Biochemist: Which surface of the target does this binder cover?

Structural biologist: A short helix and the neighbouring loops of an 8-oxo-dGTP diphosphatase from Actinomycetes. The patch is largely nonpolar, with exposed backbone and a few charged residues.

Biochemist: The target sequence is MPTRVAIATAALIRDGRILLVHRNPERRWYPDCWDLAGGHIEPGESPAQAVVRECREELGVRILDPRPMPMAFSDPGIEMHAFVVDRWEGEPVNAAPDEHDQLRWFEAAELVHLTLADPASLPDLLNAIRA

The starting design, a 72-residue minibinder, is SMDEFAAELREKFGDNEKFKDIEKYLKEAKDTEDRERKIELFNKTGNLLLKASENPEEEMKRFRKYEEAFLA

In silico complex, binder last:
């Protein structure tokens, strides 16, 4: 049975907007598209611990009380652990310029104009905004 | 099936140049045995549909069902 890769991602929500990162065009996986901040869950980490670490590393913020949310992901080799977050300490910045070239807040109506890492996740992104 | 999905899109959107790309991506996704390439082609298709659809949320829900069935 193929080993699944465990990923933790964060949907930061503020004022009816969701924070996305734009993945560098040079990246091997999912280049040149908008996605949630996140990354691999390390051995010995819970998904919640991983999403806290990734938000610090990629966005420079300490997220508070991340809550699990549904997130579709097309690749069956990926075990996706998504969290919605509406409280954090600090202001999000691009703390991982090797991975992303932009951060941006989007309203729900704007998402349909983006190139998304996984467009099948659009319904779940919209639900995160509405929550 | 993938062929049924492609036919639905052609009927709905006609001969729009963007949907020629969609047909090409879905045909290549059907023909390739590389799962990573299949997923890449589905995502390219999904992103075109997202931008072209009048009801993107419902369109992505349908797209996901076809993709899941095909990749299973």
């Amino acid at each position: 049975m193929p080993t699944r890769v465990a990923i933790a991602t964060a949907a930061l929500i503020r004022d009816g907007r969701i924070l996305l990162v734009h993945r560098n065009p040079e990246r091997r996986w999912y280049p040149d598209c908008w996605d949630l901040a996140g990354g691999h869950i390390e051995p010995g980490e819970s998904p919640a611990q991983a999403v806290v670490r990734e938000c610090r590393e990629e966005l420079g913020v300490r997220i508070l009380d991340p809550r699990p949310m549904p997130m579709a992901f097309s690749d069956p080799g990926i075990e996706m652990h998504a969290f919605v977050v509406d409280r954090w300490e600090g202001e999000p910045v691009n703390a991982a310029p090797d991975e992303h070239d932009q951060l941006r807040w989007f309203e729900a109506a704007e998402l349909v104009h983006l190139t998304l890492a996984d467009p099948a996740s659009l319904p779940d992104l919209l639900n995160a905004i509405r929550a | 099936s993938m062929d049924e999905f492609a036919a639905e899109l052609r009927e709905k959107f006609g001969d729009n140049e963007k949907f020629k790309d969609i047909e090409k991506y879905l045909k290549e996704a059907k023909d390739t045995e590389d799962r990573e390439r299949k997923i890449e082609l589905f995502n390219k298709t999904g992103n075109l549909l997202l931008k072209a659809s009048e009801n993107p949320e419902e369109e992505m829900k349908r797209f996901r069902k076809y993709e899941e069935a095909f990749l299973a």

How do we compare its mutants?

Structural biologist: Each is set against the template, the best design so far. All structures and binding changes here come from computed predictions, not measurements. The binder meets the target through its third and fourth helices.

Biochemist: What does E36K/N47S do?

Structural biologist: It is expected to reduce affinity sharply, and no reliable complex emerges. In the template's third helix, Glu36 rests against target Trp29, while Asn47 touches Thr115 and Pro119 and hydrogen-bonds to the Leu116 backbone. Serine may be too short for that bond, but the charge reversal at 36 could also contribute.

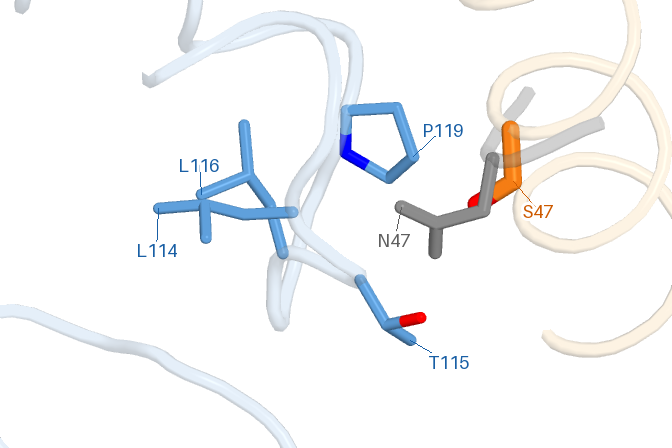
N47S near target Leu114, Thr115, Leu116 and Pro119, with the old side chain gray, the new one orange and target residues blue. The close-ups each come from a single predicted structure, whose polar contacts are dashed; some don't hold up in repeat predictions, and the text doesn't count them.

Biochemist: And G46I/K61Y?

Structural biologist: A large drop in affinity is expected, with the binder's placement uncertain. Gly46, in the third helix, only grazes target Pro119, and Lys61, in the fourth, lies against Pro123. Both changes add bulk beside the target's prolines, so crowding is plausible at either.

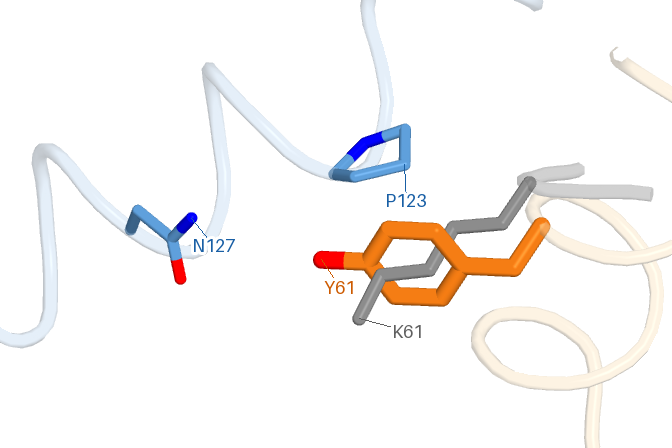
K61Y beside target Pro123 and Asn127.

Biochemist: How about N47R/K51A?

Structural biologist: This pair should greatly reduce affinity too, and the prediction settles on no clear arrangement. Alanine cannot make the hydrogen bond from binder Lys51 to target Thr115, and arginine replaces the compact amide that bonds to Leu116.

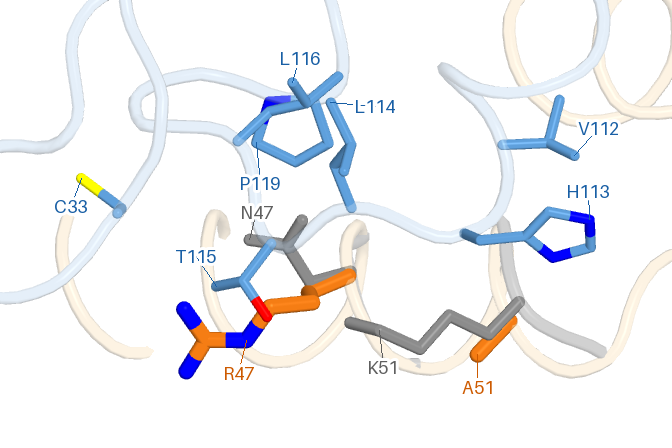
N47R/K51A overlaid on the template's pose, near target Leu114, Thr115, Leu116 and Pro119.

Biochemist: What about N47F alone?

Structural biologist: Affinity is expected to fall steeply, with no dependable binding geometry. Phenylalanine could in principle cover target Pro119, but its ring cannot hydrogen-bond to the Leu116 backbone. This single change suggests that nonpolar surface is no substitute for Asn47.

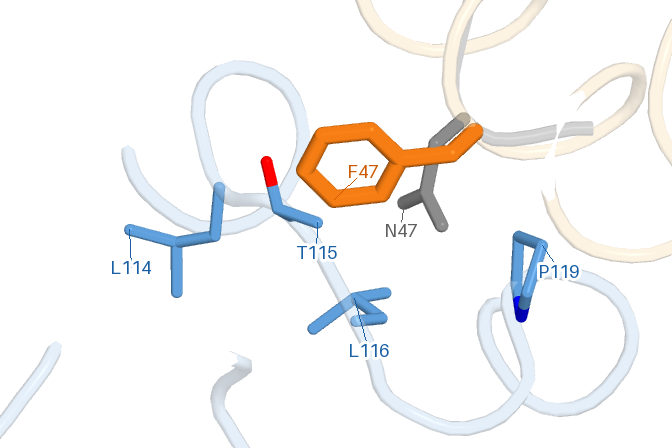
N47F overlaid on the template's pose, near target Leu114, Thr115, Leu116 and Pro119.

Biochemist: And N47R by itself?

Structural biologist: Again the expected reduction in affinity is large, and the complex is poorly defined, even with binder Lys51 retained. Arginine can donate hydrogen bonds, so I infer that reaching the target's Leu116 backbone also takes the right length and shape.

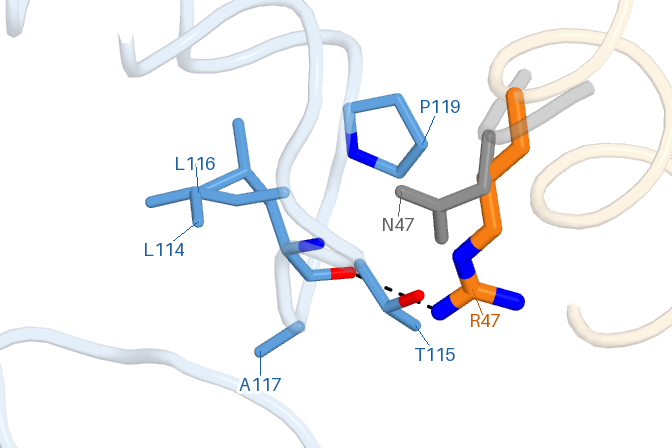
N47R beside target Leu114, Thr115, Leu116, Ala117 and Pro119.

Biochemist: Where does K51V/E67T land?

Structural biologist: Far below the template in predicted affinity, without a trustworthy pose. Valine gives up Lys51's bond to target Thr115, and threonine replaces the fourth helix's Glu67, which bonds to target Ser74. Both newcomers branch at the beta carbon, which helices tend to disfavor, but their effects cannot be separated.

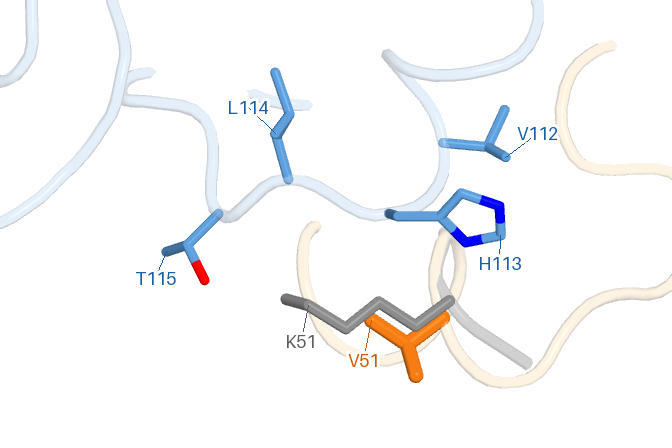
K51V overlaid on the template's pose, near target Val112, His113, Leu114 and Thr115.

Biochemist: What happens with P56V?

Structural biologist: It is expected to reduce affinity severely and leaves the docking uncertain. Pro56 sits early in the binder's fourth helix, against target Val112. Valine is nonpolar too, so the proline's shape or backbone constraint may be what counts.

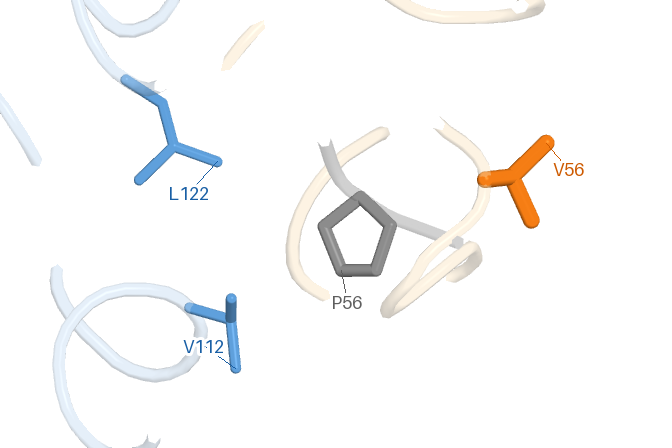
P56V overlaid on the template's pose, near target Val112 and Leu122.

Biochemist: And L50Y/E67L?

Structural biologist: Much weaker binding is predicted, with no convincing complex. Leu50, on the third helix, nestles among target Val112, Leu116 and Leu122, where tyrosine may be too large. Leucine at 67 also cannot hydrogen-bond to target Ser74, so the cause is ambiguous.

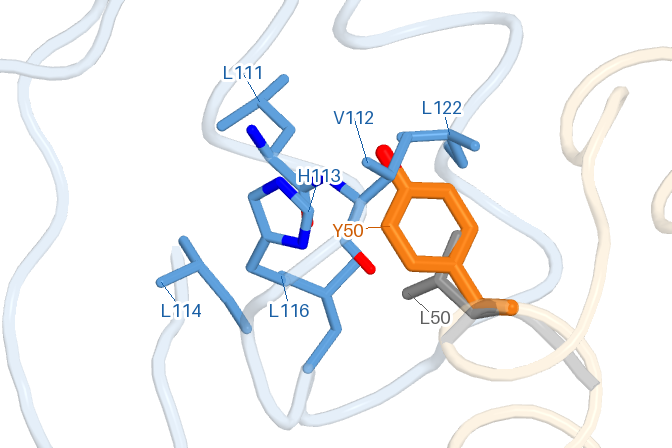
L50Y overlaid on the template's pose, near target Val112, Leu116 and Leu122.

Biochemist: What does P56S give?

Structural biologist: A major expected loss of affinity, and again no settled pose. Serine offers target Val112 little nonpolar surface and, like valine, lacks the ring that restrains the binder's backbone.

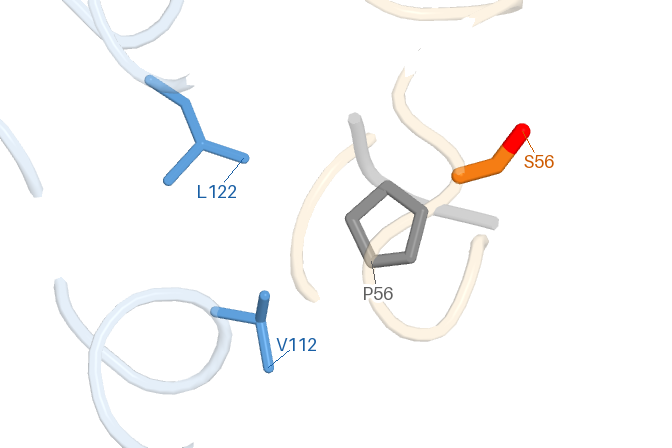
P56S overlaid on the template's pose, near target Val112 and Leu122.

Biochemist: How does E57S/R64E fare?

Structural biologist: We expect it to reduce affinity substantially, and the binder cannot be placed with confidence. On the fourth helix, Glu57 lies along target Pro123 and Leu126 and forms a salt bridge with Arg130, which serine cannot do. Arg64 contacts target Ala72 and Ala120, and glutamate there would bring negative charge toward an acidic stretch. Either could be responsible.

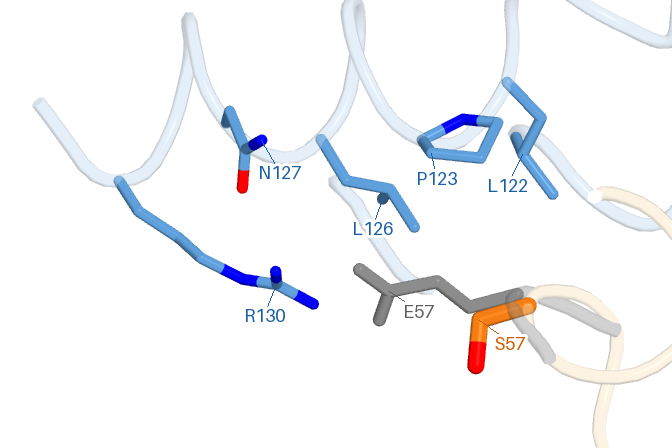
E57S overlaid on the template's pose, near target Pro123, Leu126 and Arg130.

Biochemist: What about N43H/N47Q?

Structural biologist: Expected affinity drops a long way. Asn43, in the third helix, hydrogen-bonds to the target's Ala117 backbone and touches Pro119, whereas histidine contacts Tyr30 and Asp118 instead. Gln47 keeps the contacts of Asn47, but binder Leu50 loses Leu116, and Lys51 loses its bond to Thr115. The larger side chains may unseat the helix, though neither change is isolated.

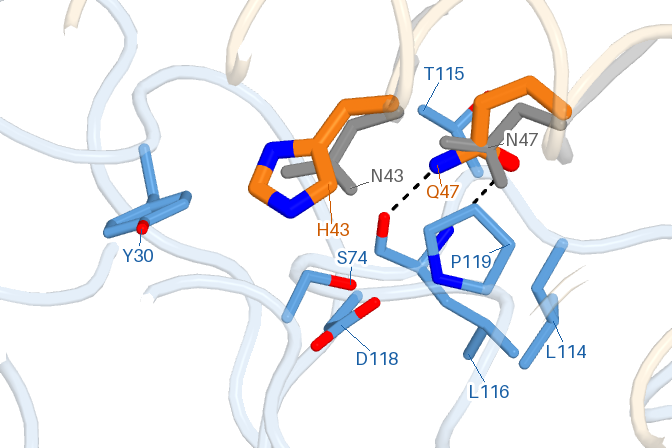
N43H/N47Q near target Tyr30, Thr115, Leu116, Asp118 and Pro119.

Biochemist: And L50K?

Structural biologist: That change is expected to reduce affinity drastically, leaving no credible pose. It would put a charge into the greasy pocket formed by target Val112, Leu116 and Leu122, where shedding water is probably costly.

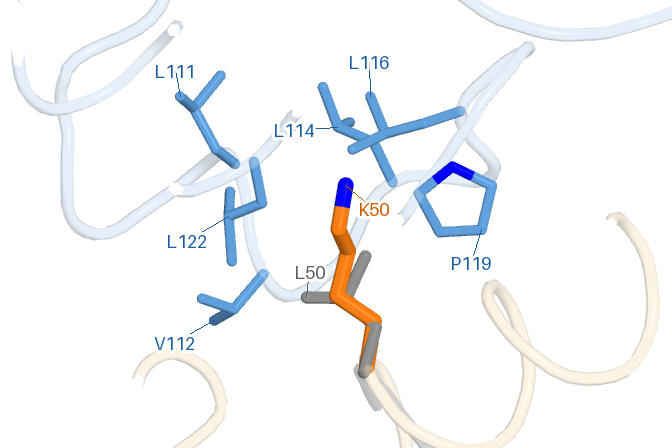
L50K overlaid on the template's pose, near target Val112, Leu116 and Leu122.

Biochemist: What does L50I do?

Structural biologist: It is expected to enhance affinity, and this mutant becomes the template. Ile50 keeps target Val112 and Leu122 and trades Leu116 for Pro119. It has leucine's size and nonpolar character, so its earlier branch point presumably fits the pocket better. The gain comes even though binder Lys51 no longer bonds to Thr115; in this template it bonds to the target's Leu114 backbone.

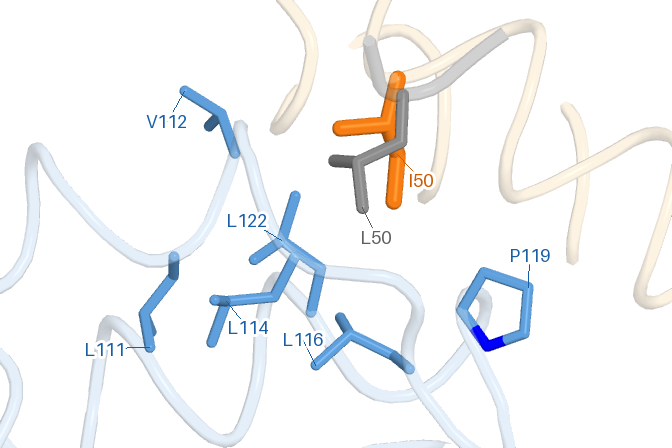
L50I among target Val112, Leu116, Pro119 and Leu122.

Biochemist: With Ile50 in place, what about N43W?

Structural biologist: Reduced affinity is expected, so the template stays. Tryptophan retains the bond to target Ala117 and the contact with Pro119, bonds to the Leu116 backbone, and reaches Tyr30 and Thr115. Binder Phe42 gains Ser74, and Arg64 gains Pro123. However, Ile39 leaves target Asp75, and the hydrogen bonds from Lys51 to Leu114 and from Glu67 to Ser74 disappear. The big ring seems to make its contacts at the expense of the fit elsewhere.

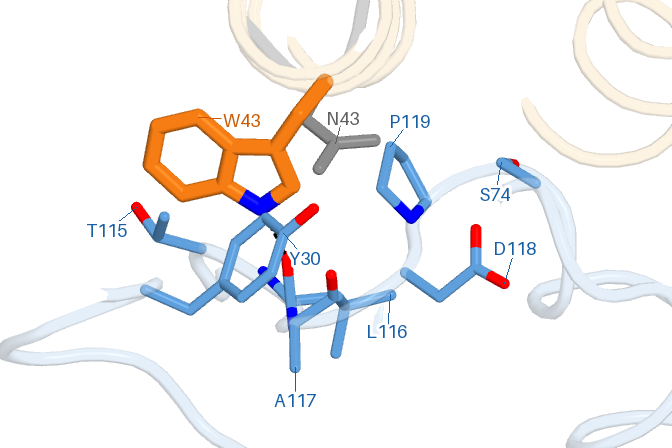
N43W near target Tyr30, Thr115, Leu116, Ala117 and Pro119.

Biochemist: And N47L/E57Y?

Structural biologist: The prediction is a heavy reduction in affinity, with no well-defined complex. Leucine cannot reproduce Asn47's bond to target Leu116, and tyrosine cannot form Glu57's salt bridge with Arg130. Either loss might suffice.

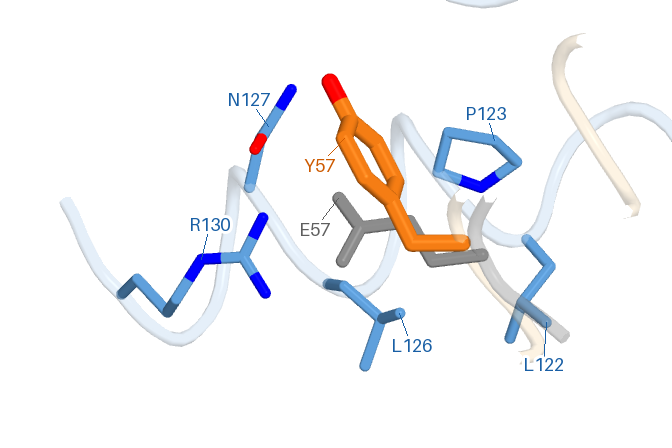
E57Y overlaid on the template's pose, near target Pro123, Leu126 and Arg130.

Biochemist: How does P56V behave on this template?

Structural biologist: Here too it is expected to reduce affinity greatly. Val56 still touches target Val112, but binder Met60 loses Leu122, and Lys51 loses its bond to the Leu114 backbone. That fits the idea that proline positions the neighbouring parts of both helices.

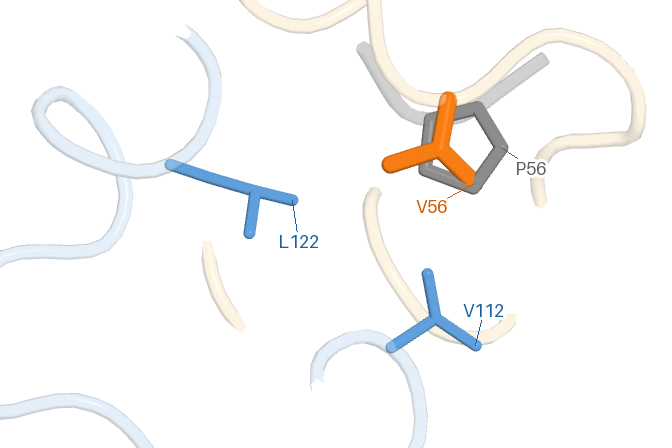
P56V beside target Val112 and Leu122.

Biochemist: What about K61E/E67S?

Structural biologist: Together they are expected to enhance affinity, and both are carried forward. Glu61 lies against target Pro123 as lysine did. Ser67 gives up the hydrogen bond to target Ser74 and hardly reaches it, but also removes a negative charge near Asp118. Meanwhile binder Phe42 gains Ser74, Phe63 gains Ala120, and Arg64 gains Pro123. Less repulsion may let the helices settle closer, yet the threonine and leucine mutants at 67 removed that charge too and fared badly in prediction. All came with a second change, so neither position earns the credit alone.

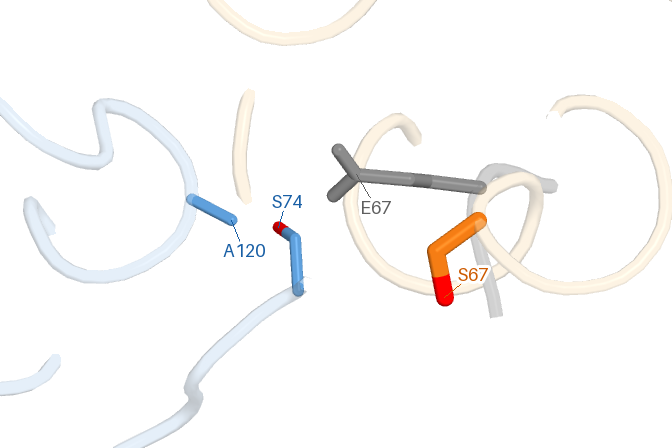
E67S near target Ser74 and Ala120.

Biochemist: Which design is best overall?

Structural biologist: L50I/K61E/E67S, which has a confidently modelled interface and is expected to enhance affinity greatly over the start. Its sequence is SMDEFAAELREKFGDNEKFKDIEKYLKEAKDTEDRERKIELFNKTGNLLIKASENPEEEMERFRKYSEAFLA

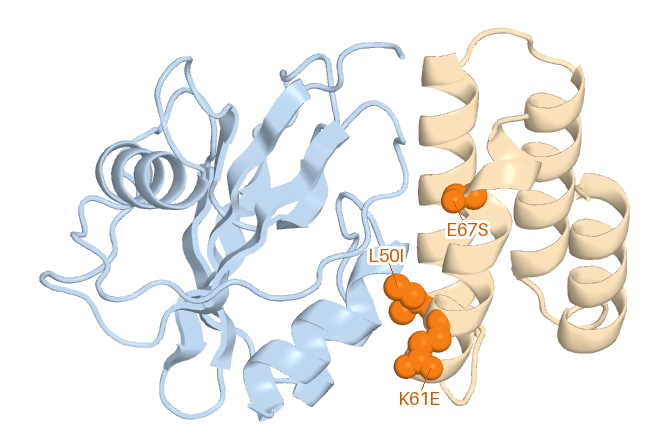
The whole final complex, with the target pale blue, the binder pale orange and the side chains of L50I/K61E/E67S as orange spheres.

Biochemist: So what does this target want from a binder?

Structural biologist: The predictions favor a snug nonpolar centre, with binder Ile50 against target Val112, Pro119 and Leu122, Pro56 against Val112, and Met60 across Pro119, Leu122 and Pro123. Beside it, they favor compact amides, Asn43 and Asn47, bonding to the target backbone at Ala117 and Leu116.

Charged side chains complete the final model, with binder Glu57 paired with target Arg130, Arg64 with Asp124, and Arg35 with Asp75, while Lys51 bonds to the Leu114 backbone. None of these is tested alone. Glutamate at 61 and serine at 67 are favored as a pair.

The predictions argue against lysine at 50, valine or serine at 56, tryptophan at 43, and phenylalanine or arginine at 47. Every mutant that replaces either asparagine loses predicted affinity, and extra bulk at the interface is never rewarded, even where it adds contacts.